The target was a bacterial lectin.

Target sequence: MALTVIRTARPSPAWQESYVRVKKGQRLVIDGEGAWSPDLQNRTGWCGADGLPKTPGSNDYLLPGTNIGALIAKIGNTVFAVGSRYDNPAPDDGVIFLAMNESPHNNNQAGSLLAQIIIFDDK

Starting binder sequence: SDILLARAVGRMPESILEGLRLDRKRVKAASEKLVEVFLDSESPEELKARIDEIVEIFPEELRERYRETLKRDVEEAVREAEEEKQ

Predicted starting complex, target first:
């Protein structure tokens, strides 16, 4: 059995609570679809959930080394990349939070993504 | 200018998601078309003139409603930018 929910992900470095809880090891699928931008002033800054190709965020980004603008998630103390599709066991226990991989000091984002979250029963 | 276009495009994804949220294939297609149109447009007027390219991706029964909604998204962005310059 699987639980499916749909959430809007805003293009923000602020963690957005999905109100969906998982246990570490549950199969978790998150799909991101839509268009957003980490840089309103840059026309080529528009991207999908995978973010800006080959443009890893620095240490002041929520998830360093992952492309700027990528859809990311946090569960418990673990931050991980989602992109257009994550399909792996949940890496931690807790409520799923969503964000854009962006610096908390920036405020020039635009757009929106639709995130579909699917959690499978462990039995 | 690029700021006006970016503000218009910033509002349009939410409208597309509202109209198509249960149809992921159409969300993907409309979002990709929006980005294409944005990259090719040089003014809000040009963006408005190409709204039909995005709307054609919608189911026929939603096209007129979302043509007007997306047009309004562009017009609202222009109005907001003009108010900030007063």
């Amino acid at each position: 059995m699987a639980l499916t929910v749909i959430r809007t992900a805003r293009p923000s470095p602020a963690w957005q609570e999905s109100y969906v809880r998982v246990k570490k090891g549950q199969r978790l699928v998150i799909d991101g679809e839509g268009a957003w931008s980490p840089d309103l002033q840059n026309r080529t800054g528009w991207c999908g959930a995978d973010g800006l190709p080959k443009t890893p965020g620095s240490n002041d980004y929520l998830l360093p080394g992952t492309n700027i603008g990528a859809l990311i998630a946090k569960i418990g103390n673990t931050v991980f990349a989602v992109g257009s599709r994550y399909d792996n066991p949940a890496p931690d226990d807790g409520v799923i939070f969503l964000a854009m991989n962006e610096s908390p000091h920036n405020n020039n984002q635009a757009g929106s993504l639709l995130a579909q979250i699917i959690i499978f029963d462990d039995k | 200018s690029d700021i006006l276009l970016a503000r218009a495009v910033g509002r349009m994804p939410e409208s597309i998601l509202e109209g198509l949220r249960l149809d992921r294939k159409r969300v993907k297609a409309a979002s990709e078309k929006l980005v294409e149109v944005f990259l090719d447009s040089e003014s809000p007027e040009e963006l408005k003139a190409r709204i039909d390219e995005i709307v054609e991706i919608f189911p026929e029964e939603l096209r007129e409603r979302y043509r007007e909604t997306l047009k309004r998204d562009v017009e609202e962005a222009v109005r907001e930018a003009e108010e900030e310059k007063q």

All structures and effects on binding described here came from computation, and none was measured in an experiment.

The first step changed F to E at position 38, in helix 2 of the starting binder, which had no reliable placement on the target. The variant scored below the parent sequence. It could not be placed either, so no contacts explained the result, and F38 stayed.

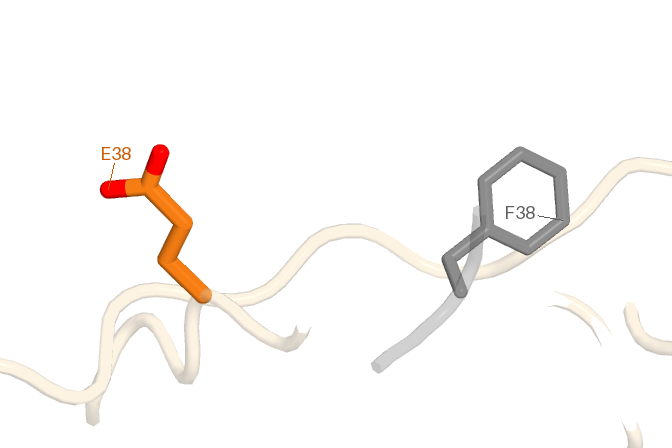
F to E at position 38, with the old side chain gray and the new one orange; target residues, blue in close-ups, were too distant to draw. Here and below, any dashes link polar atoms that lie close in one sampled model; the text counts only contacts that most of the models share.

Next came E to R at position 14, in helix 1, again with no known contacts to lose. This substitution was predicted to be damaging and was dropped. Reversing the charge left the binding mode unresolved.

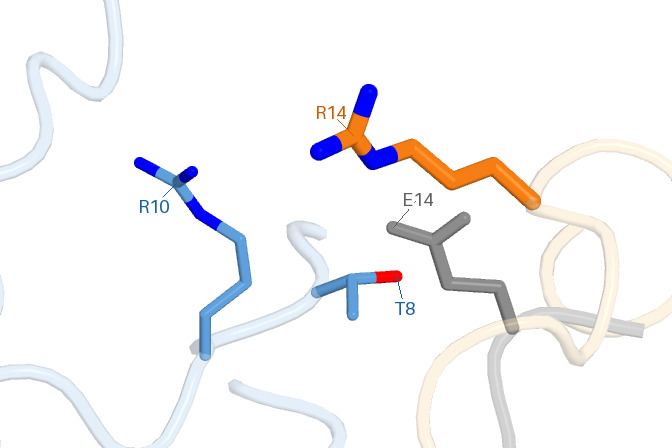
E to R at position 14, with target T8 and R10.

The third step changed V to M at position 9, another helix 1 residue without a defined partner. It scored above the parent sequence and was carried forward. The binder now took a definite position, with M9 against target W46. Methionine's long, flexible side chain probably reached an indole ring that valine could not.

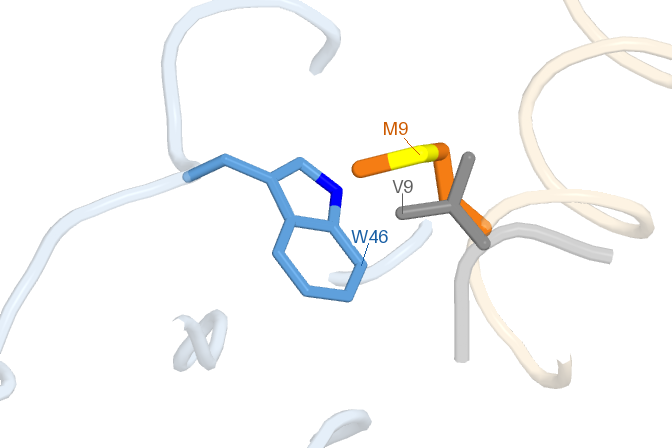
V to M at position 9, with target W46.

M to L at position 9 then replaced the side chain lying against target W46. The variant scored far below the parent sequence, and its placement became uncertain. Leucine is also hydrophobic, which suggested that methionine's reach and unbranched shape mattered.

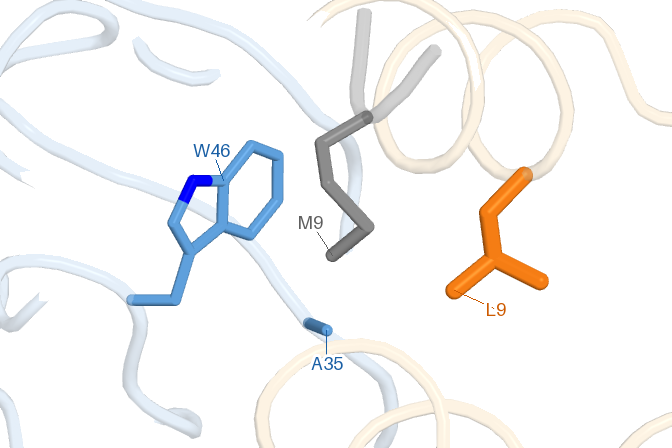
M to L at position 9, with target A35 and W46.

In helix 2, K to M at position 28 removed a lysine that rested against target E33. The change was predicted to be severely damaging, and no dependable complex remained. Methionine keeps much of lysine's length, so the positive charge beside the acidic E33 may have been what was missed.

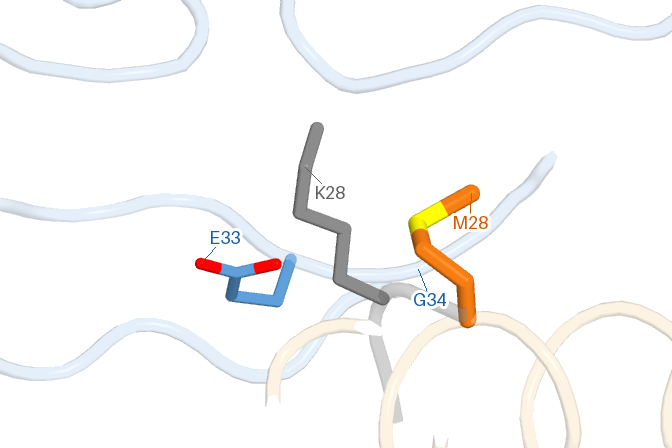
K to M at position 28, with target E33 and G34.

D to P at position 40 altered a residue that only grazed target R43. This scored far below the parent sequence. The binder lost its defined position, perhaps because proline distorted the end of helix 2, since so faint a contact seemed unlikely to account for it.

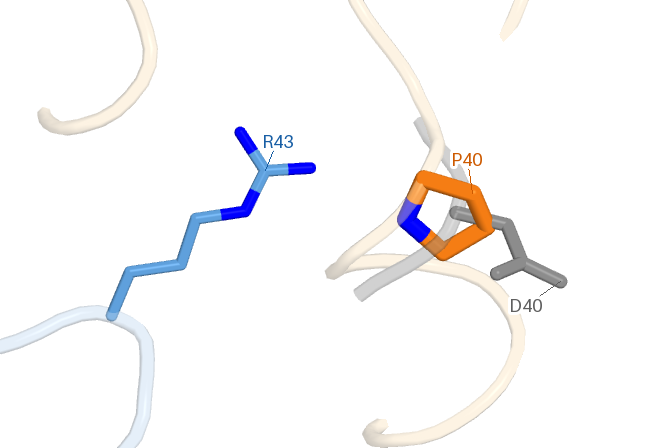
D to P at position 40, with target R43.

The next substitution, R to I at position 21, fell in a binder loop where arginine lay against target L114. It was predicted to be damaging, and the variant could not be placed reliably. Although isoleucine suits a leucine neighbour chemically, it may have lacked the necessary reach or polar tip.

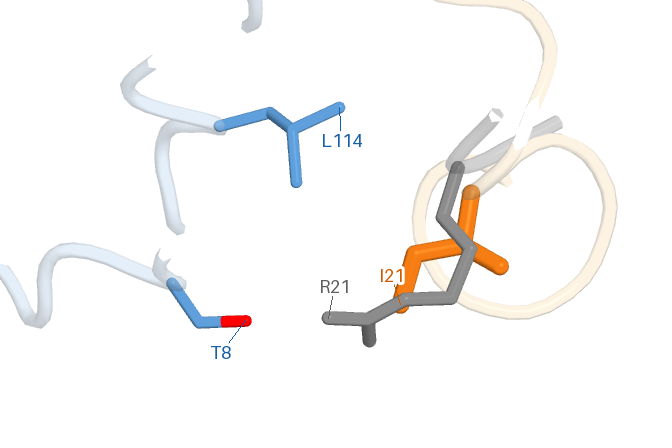
R to I at position 21, with target T8 and L114.

M to Q at position 9 revisited the contact with target W46. The result scored far below the parent sequence and had no settled binding mode. Glutamine is about as long as methionine but ends in a polar amide. Taken with valine and leucine, this implied that the site needed both length and nonpolar character, and M9 stayed.

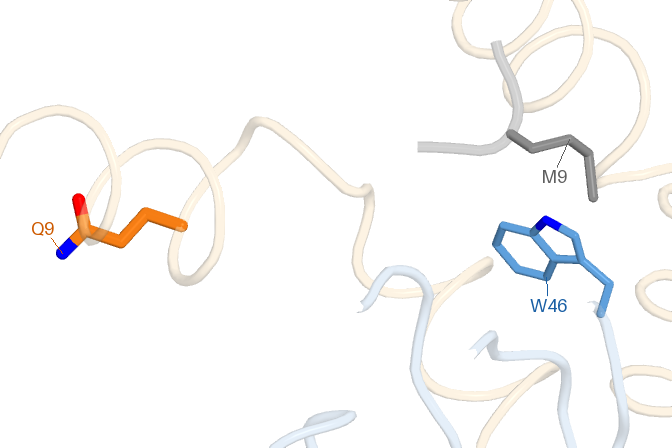
M to Q at position 9, with target W46.

Near the start of helix 1, D to Q at position 2 neutralized a residue that formed a salt bridge with target R43. The substitution was predicted to be tolerated, scoring about level with the parent sequence, and was not kept. Q2 only brushed R43, while binder E14 gained a salt bridge to target R10 that may have offset the loss.

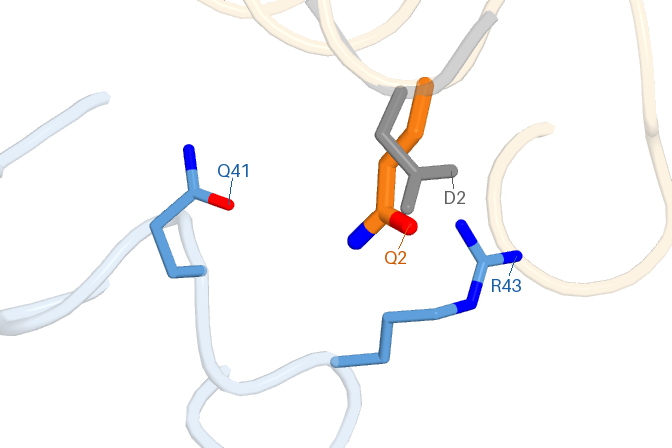
D to Q at position 2, with target Q41 and R43.

P to I at position 13 replaced a helix 1 proline that touched target W46 and G111. This variant scored far above the parent sequence and took its place. I13 lay against target A35 and S112. Elsewhere, binder D2 and I3 settled against target R43 and Q41 respectively, and binder R21 hydrogen-bonded to the backbone of target I6. Isoleucine offers more nonpolar surface and restores a backbone NH, so it may have improved both the local fit and the seating of the helix.

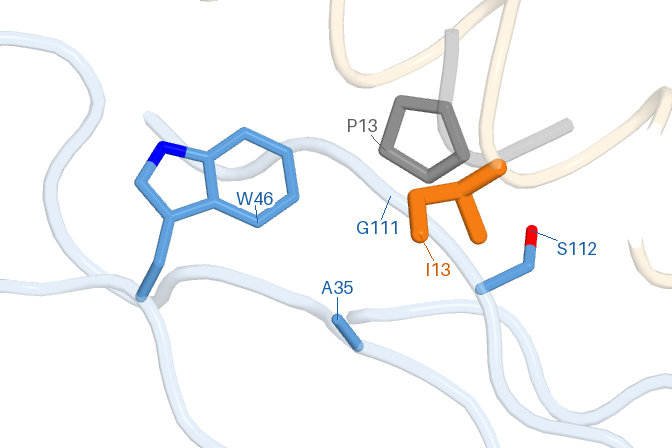
P to I at position 13, with target A35, W46, G111 and S112.

A to V at position 6 enlarged a helix 1 side chain facing target L40. It was predicted to be damaging. V6 still met L40, but binder I13 traded target S112 for G34 and G111, binder I3 left target Q41, and binder R24 lost a hydrogen bond to the backbone of target L114. The added bulk apparently shifted the binder, and alanine was retained.

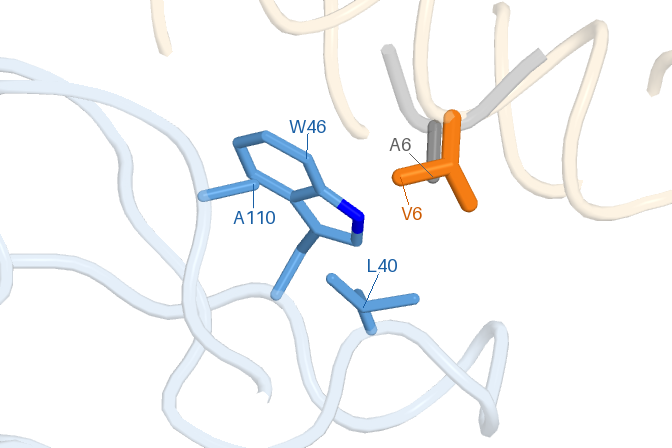
A to V at position 6, with target L40, W46 and A110.

In helix 2, V to W at position 27 changed a residue in contact with target E33. The variant scored far below the parent sequence. No trustworthy placement survived, most likely because the indole was too large for the space against the target strand.

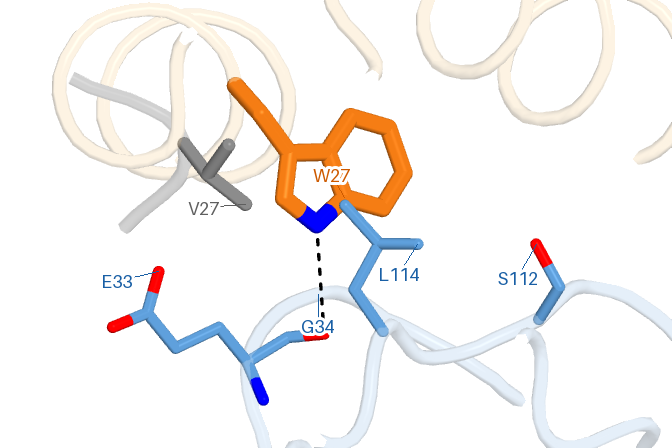
V to W at position 27, with target E33, G34, S112 and L114.

D to N at position 2 removed the charge from an aspartate that by now both leaned on target R43 and formed a salt bridge with it. This was predicted to be tolerated, with no clear gain, so D2 remained. Asparagine still lay against R43 and hydrogen-bonded to it. As with glutamine, the negative charge appeared dispensable.

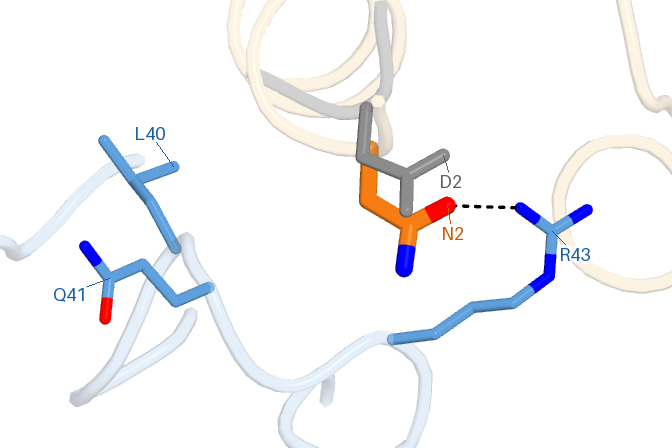
D to N at position 2, with target L40, Q41 and R43.

L to V at position 17 shortened a helix 1 side chain that sat on target S112, L113 and L114. The substitution was predicted to be advantageous and was adopted. Valine kept the same partners, while binder I13 added target G111 and binder V27 added target L114. Binder R21 left target I6 for a hydrogen bond to target T8, and binder D2 no longer packed against target R43. The smaller residue may have let its neighbours sit closer to the strand.

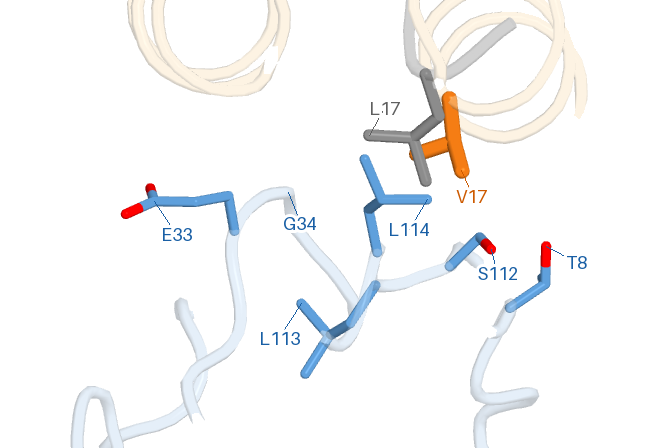
L to V at position 17, with target T8, E33, G34, S112, L113 and L114.

L to M at position 70 lay in helix 4, where leucine made no consistent contact with the target. The variant scored above the parent sequence and replaced it. M70 made no consistent contact either, but binder R7, V35 and L39 gained contacts with target L40, W46 and T44 respectively, while binder D2 lost its salt bridge to target R43. An adjustment within the binder's fold was a possible cause, though the contacts did not establish one.

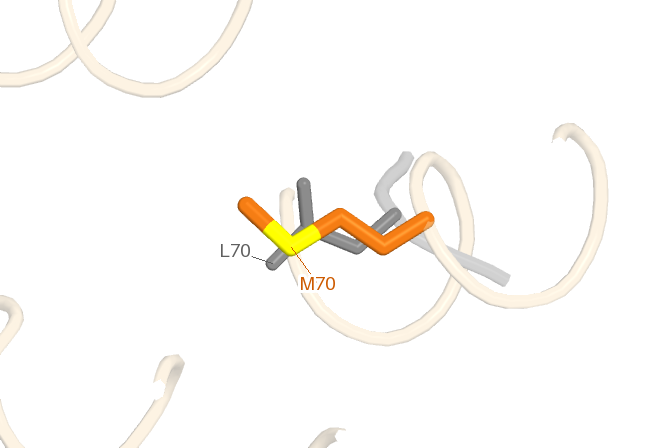
L to M at position 70, with no target residue near enough to draw.

R to V at position 21 replaced the loop arginine, which now hydrogen-bonded to target T8 as well as touching target L114. It scored below the parent sequence. Valine merely skimmed target I6 and L114, and binder V35 parted from target W46, although the salt bridge from binder D2 to target R43 returned. Like isoleucine, valine probably lacked arginine's reach and hydrogen-bonding ability.

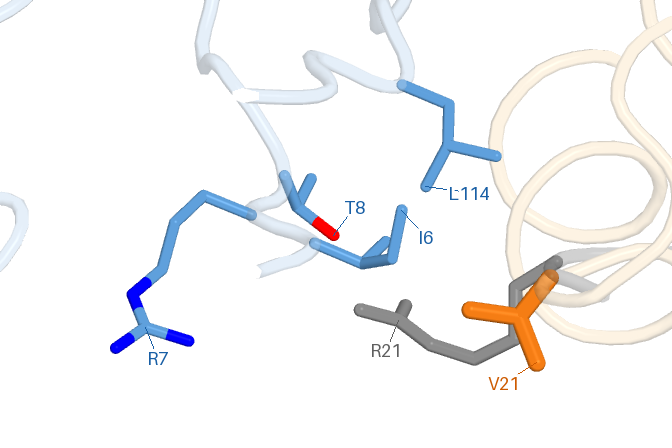
R to V at position 21, with target I6, R7, T8 and L114.

F to E at position 38 was then tried in the current parent sequence, where the phenyl ring lay against target R43 and W46 and a backbone hydrogen bond linked the residue to R43. The change was predicted to be strongly damaging. E38 kept that hydrogen bond and formed a salt bridge with R43, as did binder D2. However, the ring's packing vanished, along with the contacts of binder R7, V35 and L39 with target L40, W46 and T44. Charge pairing seemed a poor substitute for aromatic packing at this loop.

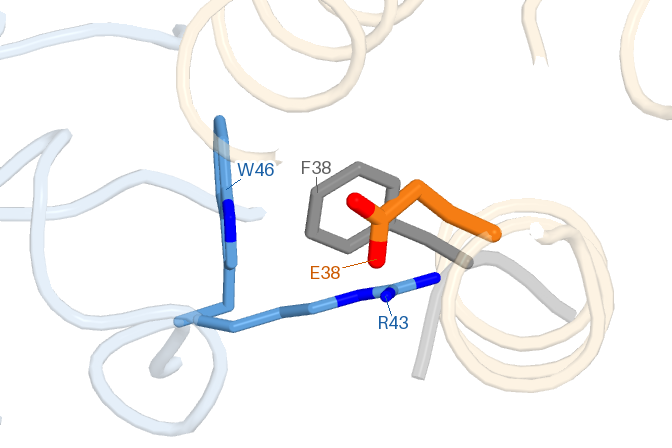
F to E at position 38, with target R43 and W46.

S to V at position 31 changed a small helix 2 residue resting on target G34. The variant scored far below the parent sequence. V31 still touched G34, binder I13 reached target W46, and binder D2 regained its salt bridge, but binder V35 and L39 came away from target W46 and T44. Because glycine allows a very close approach, the branched valine may have levered the rest of helix 2 outward.

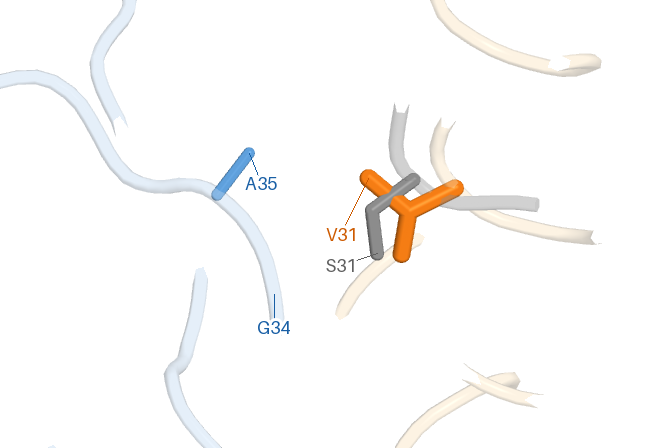
S to V at position 31, with target G34 and A35.

The best design overall carried V to M at position 9, P to I at position 13, L to V at position 17 and L to M at position 70. It scored far above the starting binder, and its interface was predicted with confidence.

Final binder sequence: SDILLARAMGRMIESIVEGLRLDRKRVKAASEKLVEVFLDSESPEELKARIDEIVEIFPEELRERYRETMKRDVEEAVREAEEEKQ

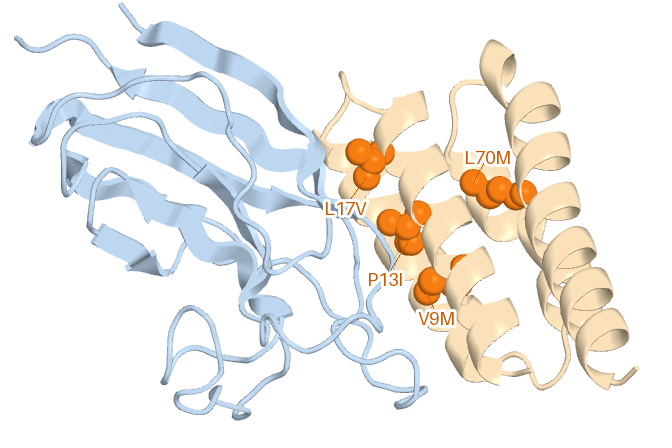
The final complex, with the target pale blue, the binder pale orange and the side chains that differ from the start as orange spheres.

The predictions favored nonpolar cover for target W46, supplied by a flexible methionine at binder position 9, an aromatic ring at 38 and valine at 35. Along target G111 to L114, they preferred isoleucine at binder position 13 and a compact valine at 17. Long, basic side chains suited binder position 21, near target T8 and L114, and position 28, beside target E33. Binder R24 also paired with target D31, though it was never varied. Methionine at position 70 appeared to help indirectly, and the charge at position 2 was optional.

The substitutions to avoid, by these predictions, were extra bulk at binder positions 6, 27 and 31, proline at 13 or 40, branched or polar replacements for M9, nonpolar replacements for R21 or K28, and an acid in place of F38, even one able to form a salt bridge.